# Side-chain substitutions in a nanobody modelled against a Leptospiraceae Smr/MutS family protein

The target was an Smr/MutS family protein from a Leptospiraceae bacterium, possibly a single domain of it, and the binder was a nanobody (VHH).

Target sequence: MREIHVRRLRYPEARRELERQLNAAFMAGERRVHVVHGVGSGRLKKMVADLVQEMGFGSVVERDALMYNPGVTVVDLFPPDQQTLKMYRG

Starting design: QVKLEESGGGLVQAGRSLRLSCAASEHTLKIYLMGWFRQAPGKERESVAVIFSFTGEISYADSVKGRFTISRDNAKKTLYLQMNSLKPEDTAVYYCAALEGNRLPSFSWGQGTQVTVSS

The two are predicted to dock like this:
């Protein structure tokens, strides 16, 4: 399972790195990623949610209290099927 | 389903340039990326250049980096591929494609346009 680490990045770099890795995960056919953004002020957490909504090929997973980690956002992806991914990769 | 129509292919001498255009119409579903793909005789189709729709991130095949430039005119709903310093190995049918859909997205393809580069 992919973990995307943006916790130690400044906001512009965190956004770029998240975009890059979300696009890569989507085109790799991955169905779930964990974004490690930390707790802080919540600014990165909001950025993650906003970006996932903006890109549109995933959704933030609502977690129950038993699975909650405030420094991590879980994202489900809606990747293309394997035949379509093969056409992209060759 | 989006409809895609390529134009701008032809026969050209090595070292010269061509610009491909792709007109998009009948866009009814979410488009995640648009791009150019090519298939040379006896080879599998390969991606050449793609733009991710909402981030604007661009990815090029290593074989075309520095020579080809993908661009988009949103007002005209047109995708372009500027192909400079063409080589005989660039000879292929070039396809415009869009990755479209809400669940299990799939490619929609144009008819293809032939590019032939003579030595």
């Amino acid at each position: 399972m992919r973990e995307i680490h943006v916790r130690r990045l400044r906001y512009p770099e965190a956004r770029r790195e998240l975009e890059r890795q979300l696009n890569a995960a989507f085109m790799a056919g991955e169905r779930r990623v964990h974004v490690v953004h930390g707790v802080g002020s919540g600014r990165l957490k909001k950025m993650v949610a906003d970006l996932v909504q903006e890109m549109g090929f995933g959704s933030v997973v609502e977690r129950d209290a038993l699975m909650y980690n405030p420094g991590v956002t879980v994202v489900d992806l809606f990747p293309p099927d394997q035949q379509t991914l093969k056409m992209y990769r060759g | 389903q989006v409809k895609l129509e390529e134009s701008g292919g032809g026969l050209v001498q090595a070292g010269r340039s061509l610009r491909l255009s792709c007109a998009a119409s009948e866009h009814t579903l979410k488009i995640y990326l648009m791009g150019w793909f090519r298939q040379a005789p006896g080879k599998e189709r390969e991606s050449v250049a793609v733009i991710f729709s909402f981030t604007g991130e661009i990815s090029y095949a290593d074989s075309v980096k520095g020579r080809f430039t993908i661009s988009r005119d949103n007002a005209k709903k047109t995708l372009y591929l500027q192909m400079n310093s063409l080589k005989p190995e660039d000879t292929a049918v070039y396809y415009c494609a869009a990755l479209e859909g809400n669940r299990l997205p799939s490619f929609s393809w144009g008819q293809g346009t032939q590019v032939t580069v003579s030595s």

All structures and binding outcomes described here were predicted by computation, and none was measured in the laboratory. Residues are numbered sequentially along each chain, not by an antibody scheme.

The starting design sat across several target helices and their neighbouring loops. In CDR1, binder K30 lay against target G56, Y32 against target F26 and F57, and L33 against target M27. In CDR2, binder V50 met target Y88, F52 covered target N23 and M27, and F54 met target M55. Binder T55 and E57 hydrogen-bonded to target N23, with T55 also touching target E19.

In CDR3, binder L99 and P105 shared target F26 and P80, L99 also reached target M27, and F107 rested on target T84, M87 and Y88. Framework residues F37 and W109 contacted target Y88 and M87, respectively. Each trial altered the binder and was compared with the template, the best design up to that point.

## 1. L33→I

L33→I was predicted to impair binding severely. The CDR1 leucine had rested on target M27, whereas the variant could not be placed on the target with confidence. Isoleucine is equally hydrophobic but branches nearer the backbone, which suggests that shape mattered here.

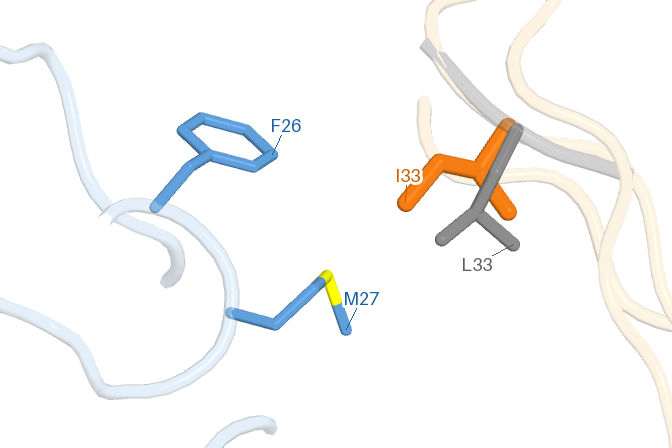
L33→I near target F26 and M27, with the old side chain in gray, the new one in orange and target residues in blue. Throughout, dashed lines are the polar contacts of just the one model drawn; the description keeps to bonds found in a majority of the models.

## 2. L104→V

With L104→V, the design was expected to be a stronger binder, and it became the template. The CDR3 leucine had grazed target P79, P80 and D81, and valine kept only light contact with P79 and D81. A shorter side chain may have fitted more easily beside this loop, although such faint contacts offered little explanation.

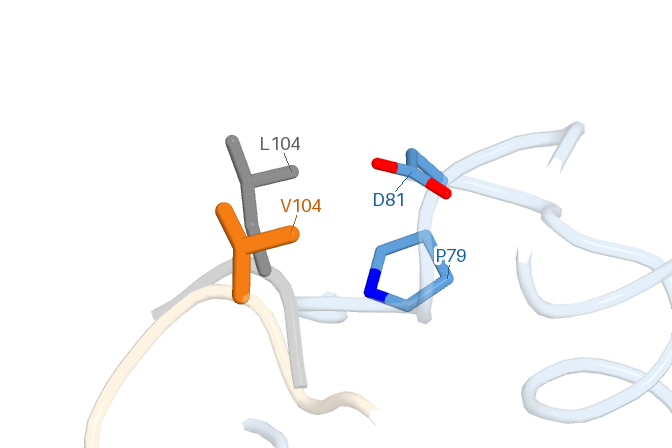
L104→V beside target P79 and D81.

## 3. L33→W

The predicted effect of L33→W was strongly negative. No reliable binding arrangement emerged to replace the one in which leucine met target M27. Together with the isoleucine result, this pointed to a closely fitted site that accepted neither different branching nor a bulky ring.

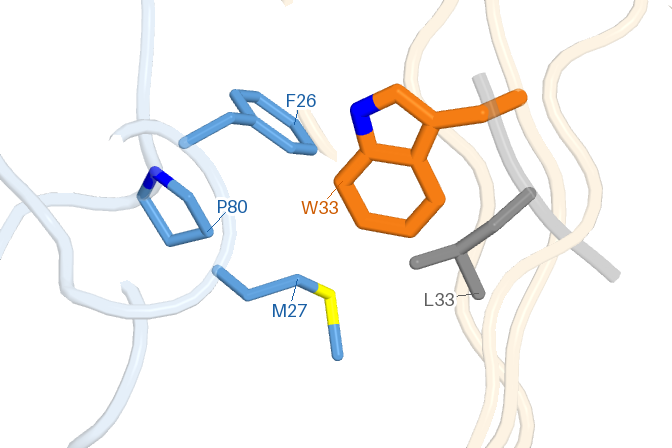
L33→W with target F26, M27 and P80.

## 4. F52→L/S106→D

F52→L/S106→D was expected to give a much weaker binder. In the template, CDR2 F52 covered target N23 and M27, while CDR3 S106 only brushed target T84. The variant had no dependable placement. Either the loss of the flat ring or the new charge at the interface edge could have been responsible.

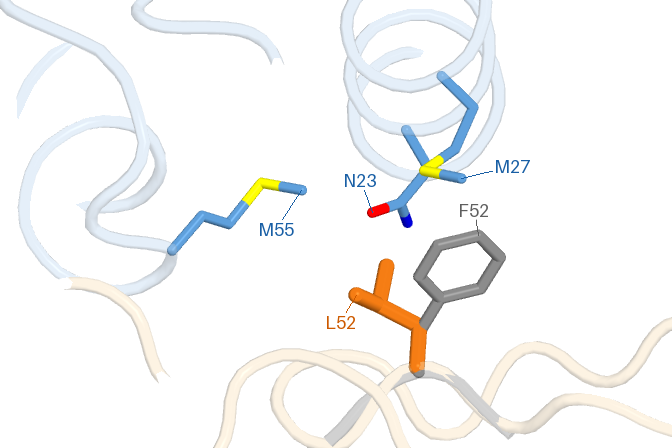
F52→L with target N23, M27 and M55, the variant superimposed on the earlier design's pose.

## 5. P105→T/F107→S

The CDR3 pair P105→T/F107→S was predicted to impair binding greatly. T105 kept the contact with target P80 and hydrogen-bonded to the backbone of target F78, but lost target F26. S107 offered a hydrogen bond to target Y88 where phenylalanine had spanned T84, M87 and Y88.

Elsewhere, binder L33 gained target Y88 and binder F37 gained target M87. Binder L99 lost target M27, and framework S47 lost its hydrogen bond to the backbone of target Y88. Small polar groups apparently compensated poorly for the lost nonpolar surface.

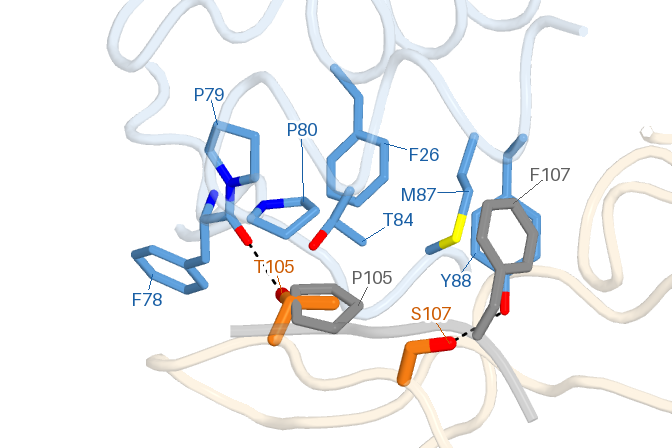
P105→T/F107→S with target F26, F78, P79, P80, T84, M87 and Y88.

## 6. V50→Y

For V50→Y, the predicted effect was negative and large. The CDR2 valine had nestled against target Y88, and with tyrosine the position of the binder became uncertain. There was probably too little room for an aromatic ring beside that target residue.

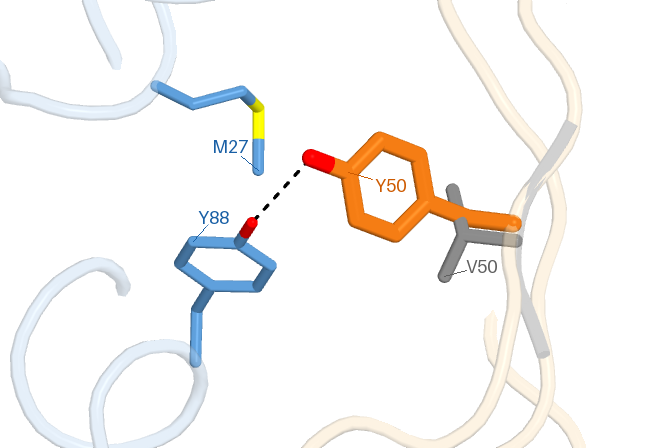
V50→Y near target M27 and Y88.

## 7. F54→L/P105→F

F54→L/P105→F was expected to yield a weaker binder. In CDR2, L54 retained the phenylalanine's contacts with target E54 and M55. In CDR3, F105 kept target F26 but exchanged target P80 for F57, and binder L99 also lost P80. Reduced coverage of that proline was a plausible cause, although neither substitution was tested alone.

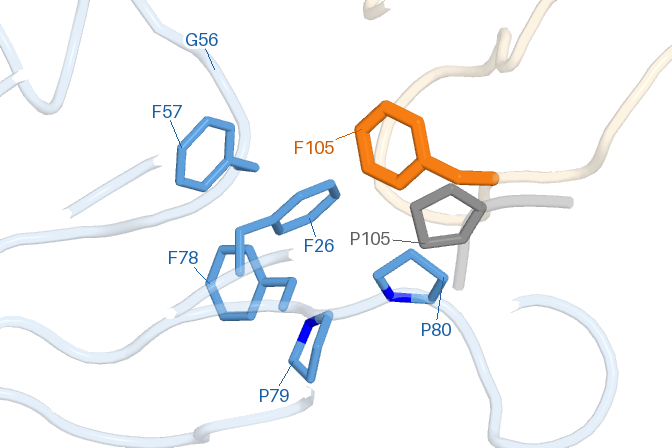
P105→F among target F26, G56, F57, F78, P79 and P80.

## 8. Y32→H/S106→T

Y32→H/S106→T was predicted to improve binding substantially, and both substitutions entered the template. In CDR1, histidine lay against target F26 and F57, as tyrosine had. In CDR3, threonine skimmed target T84, as serine had, while nearby binder V104 settled more firmly against target D81.

The smaller ring may have suited the target's aromatic patch, or threonine may have steadied CDR3. The largely unchanged contacts did not show which substitution accounted for the gain.

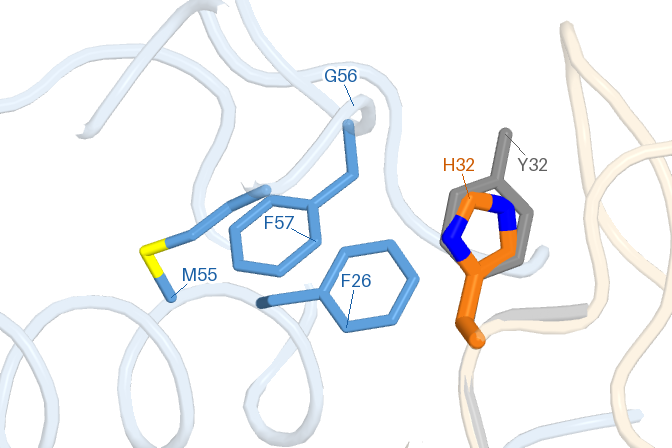
Y32→H with target F26, M55, G56 and F57.

## 9. F107→L

A much weaker binder was expected from F107→L. The CDR3 phenylalanine had bridged target T84, M87 and Y88, and leucine left the complex without a well-defined arrangement. Hydrophobicity alone therefore seemed insufficient, and this helix probably needed the reach and flat face of the ring.

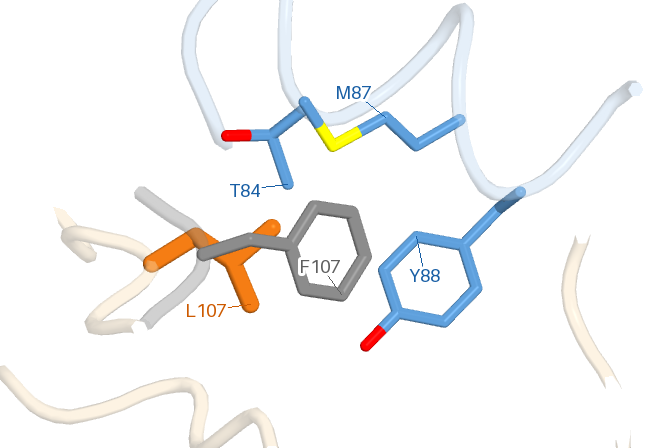
F107→L with target T84, M87 and Y88.

## 10. T55→S/L99→P

The predicted effect of T55→S/L99→P was sharply negative, and the binder adopted a different pose. In CDR2, S55 lacked the threonine's hydrogen bond to target N23 and only grazed target E19. In CDR3, P99 met target G56 instead of F26, M27 and P80. Proline both removes the projecting leucine side chain and constrains the backbone, but its share of the loss could not be separated from that of serine.

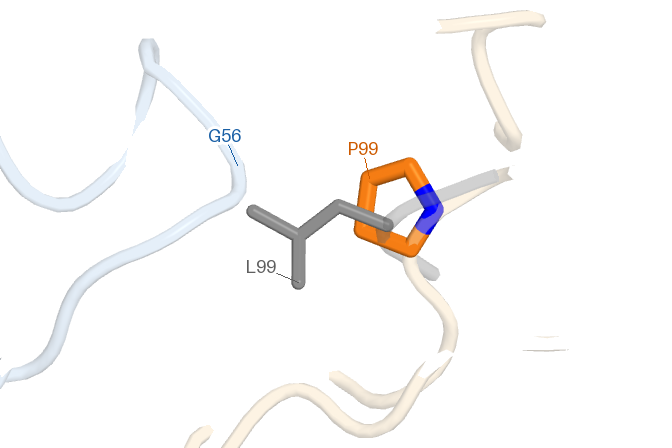
L99→P near target G56, with the old binder superimposed on the new pose.

## 11. E57→F/F107→Y

E57→F/F107→Y was predicted to impair binding heavily, with the binder again repositioned. The new CDR2 phenylalanine could not reproduce the glutamate's hydrogen bond to target N23 and made only glancing contact there. Binder Y107 left target T84, M87 and Y88, lying instead against target P79 and P80 and hydrogen-bonding to the backbone of target F78. Either the lost polar link or the added hydroxyl may have disfavored the original pose.

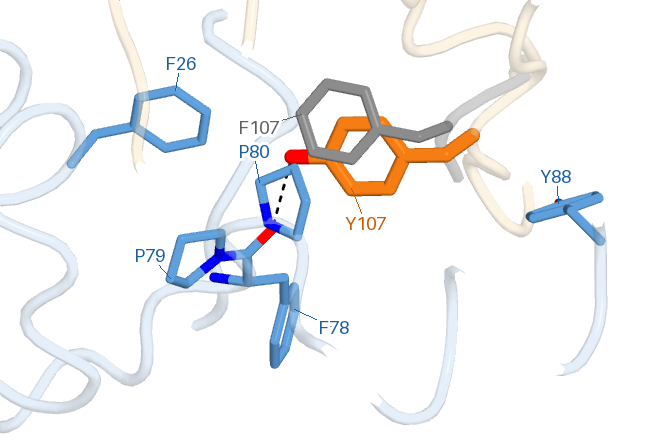
F107→Y with target F26, F78, P79, P80 and Y88, the old binder superimposed on the new pose.

## 12. R103→A/P105→A

With R103→A/P105→A, the design was expected to be a far weaker binder. Arginine had lain along target F78, which alanine scarcely reached. A105 merely brushed target F26, P80, D81 and T84, where proline had fitted closely against F26 and P80.

CDR2 was affected too, as binder F52 lost contact with target N23, and binder T55 and E57 lost their hydrogen bonds to it. Trimming CDR3 may thus have loosened the seating of the whole binder.

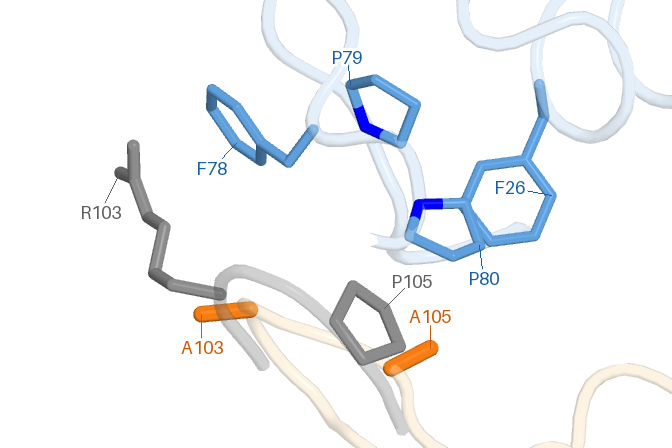
R103→A/P105→A with target F26, F78, P79 and P80.

## 13. F54→Q

F54→Q had a strongly negative predicted effect. The CDR2 glutamine touched target E54 and M55 just as phenylalanine had, so the contacts did not explain the result. One possibility was that a polar amide gave up its water without gaining a good partner beside the methionine.

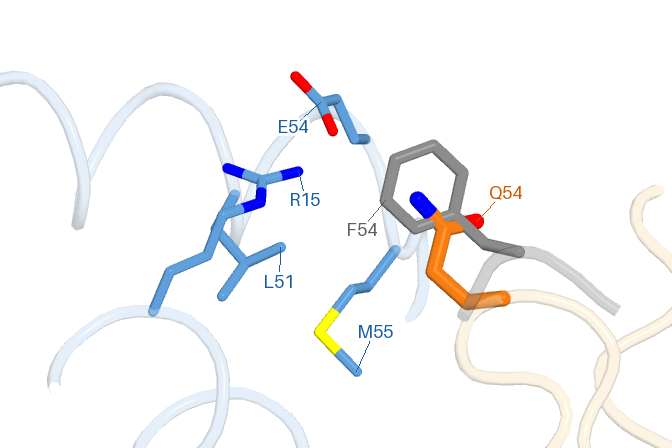
F54→Q with target R15, L51, E54 and M55.

## 14. K30→I/F52→S

K30→I/F52→S was predicted to impair binding drastically, and no trustworthy pose was found. In the template, CDR1 K30 lightly touched target E54, M55 and G56, while CDR2 F52 covered target N23 and M27. As in trial 4, removal of that ring accompanied a large loss, but the second substitution again prevented a firm attribution.

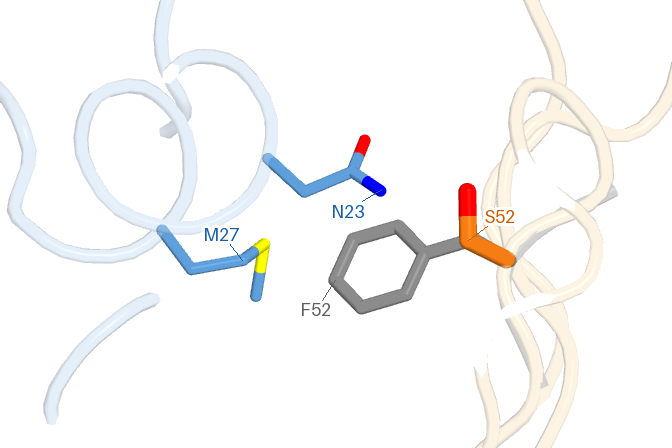
F52→S with target N23 and M27, the variant superimposed on the earlier design's pose.

## 15. V104→T

V104→T was predicted to leave binding essentially unchanged, and the template kept valine. Threonine has nearly the same shape and made the same contact with target D81. This CDR3 position appeared indifferent to exchanging a methyl for a hydroxyl, as might be expected beside a charged loop residue.

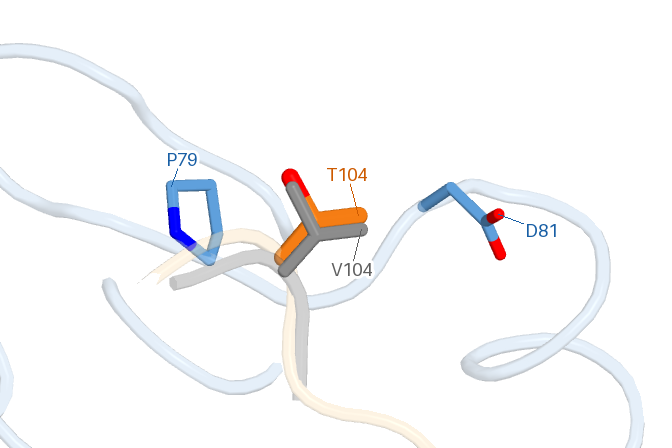
V104→T beside target P79 and D81.

## 16. L99→Q

L99→Q was expected to produce a much weaker binder. The CDR3 leucine had sat among target F26, M27 and P80, and the variant could not be positioned reliably. These partners are all nonpolar, so an amide between them would probably have been left without hydrogen bonds.

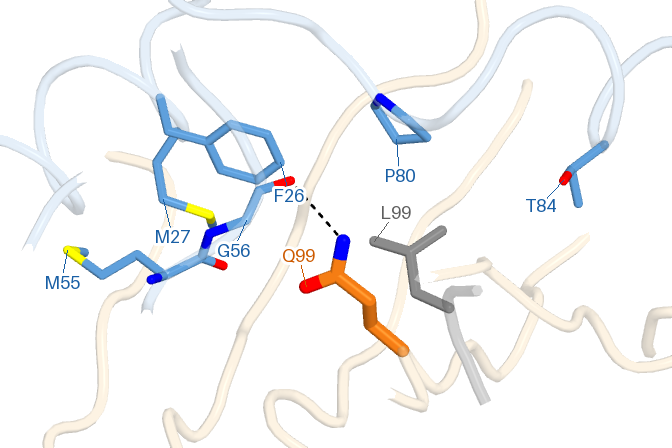
L99→Q with target F26, M27, M55, G56, P80 and T84.

## 17. F54→V

The predicted effect of F54→V was positive, and valine was carried into the template. It kept the CDR2 contacts with target E54 and M55, so the contacts alone did not account for the gain. Given the glutamine result, a compact nonpolar group seemed to suit this site. Leucine had been tried only alongside P105→F, leaving its own effect unknown.

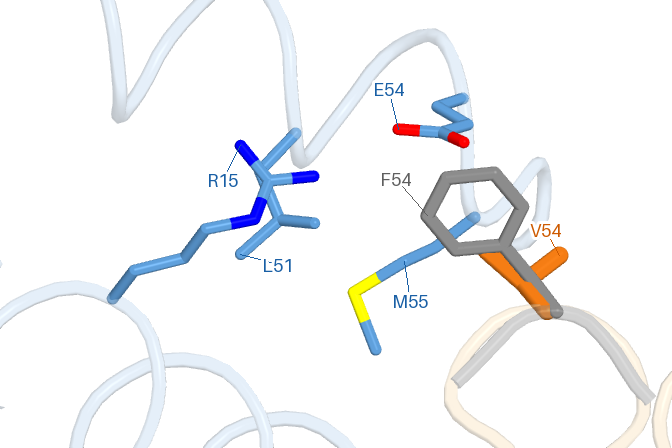
F54→V with target R15, L51, E54 and M55.

## 18. L29→G

For L29→G, the predicted effect was neutral, and leucine was retained. Neither residue made persistent contact with the target. Any extra flexibility that glycine gave CDR1 apparently mattered little to the modelled interface.

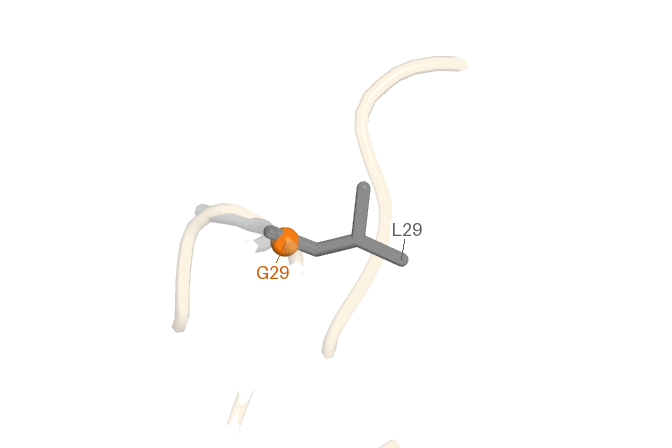
L29→G, with no target residue close enough to be drawn.

## 19. K30→Y

K30→Y was predicted to impair binding markedly. In this template, the CDR1 lysine hydrogen-bonded to the backbone of target E54. Tyrosine bonded to the backbones of target E54 and M55 and lay against M55 and G56, so the added contacts did not explain the loss. Lysine's positive charge may have been valuable at this helix end, near the acidic E54.

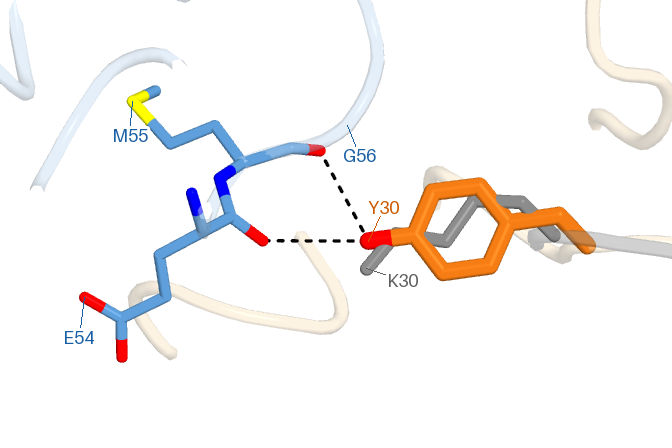
K30→Y with target E54, M55 and G56.

## Final design and interface requirements

The best design overall came from trial 17 and carried Y32→H/F54→V/L104→V/S106→T. It was expected to be a much stronger binder than the starting design, and its interface was modelled with confidence.

Final design: QVKLEESGGGLVQAGRSLRLSCAASEHTLKIHLMGWFRQAPGKERESVAVIFSVTGEISYADSVKGRFTISRDNAKKTLYLQMNSLKPEDTAVYYCAALEGNRVPTFSWGQGTQVTVSS

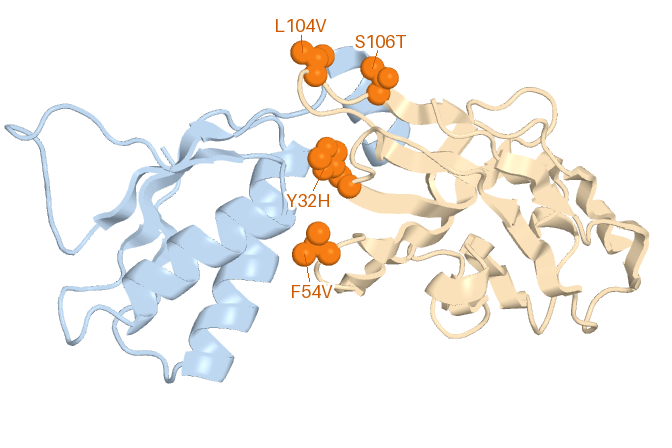
The final complex, with the target in pale blue, the binder in pale orange and side chains that differ from the start as orange spheres.

The predictions favored closely fitted nonpolar side chains over two target patches. Target F26, M27 and P80 were covered by binder L33, L99 and P105, with F52 spanning target M27 and N23. Target T84, M87 and Y88 were met by binder F107 and V50, supported by framework F37, S47 and W109. Single substitutions gave the clearest support for leucine at binder positions 33 and 99, valine at 50 and phenylalanine at 107. The evidence for F52, P105, R103 against target F78, and the hydrogen bonds from binder T55 and E57 to target N23 came only from paired changes.

Around these patches, the predictions favored lysine at binder position 30, a compact nonpolar residue at 54, valine or threonine at 104, and H32 together with T106. They disfavored polar replacements within the nonpolar patches or at binder position 54, large rings at 30, 33 and 50, and even modest changes of shape at 33 and 107.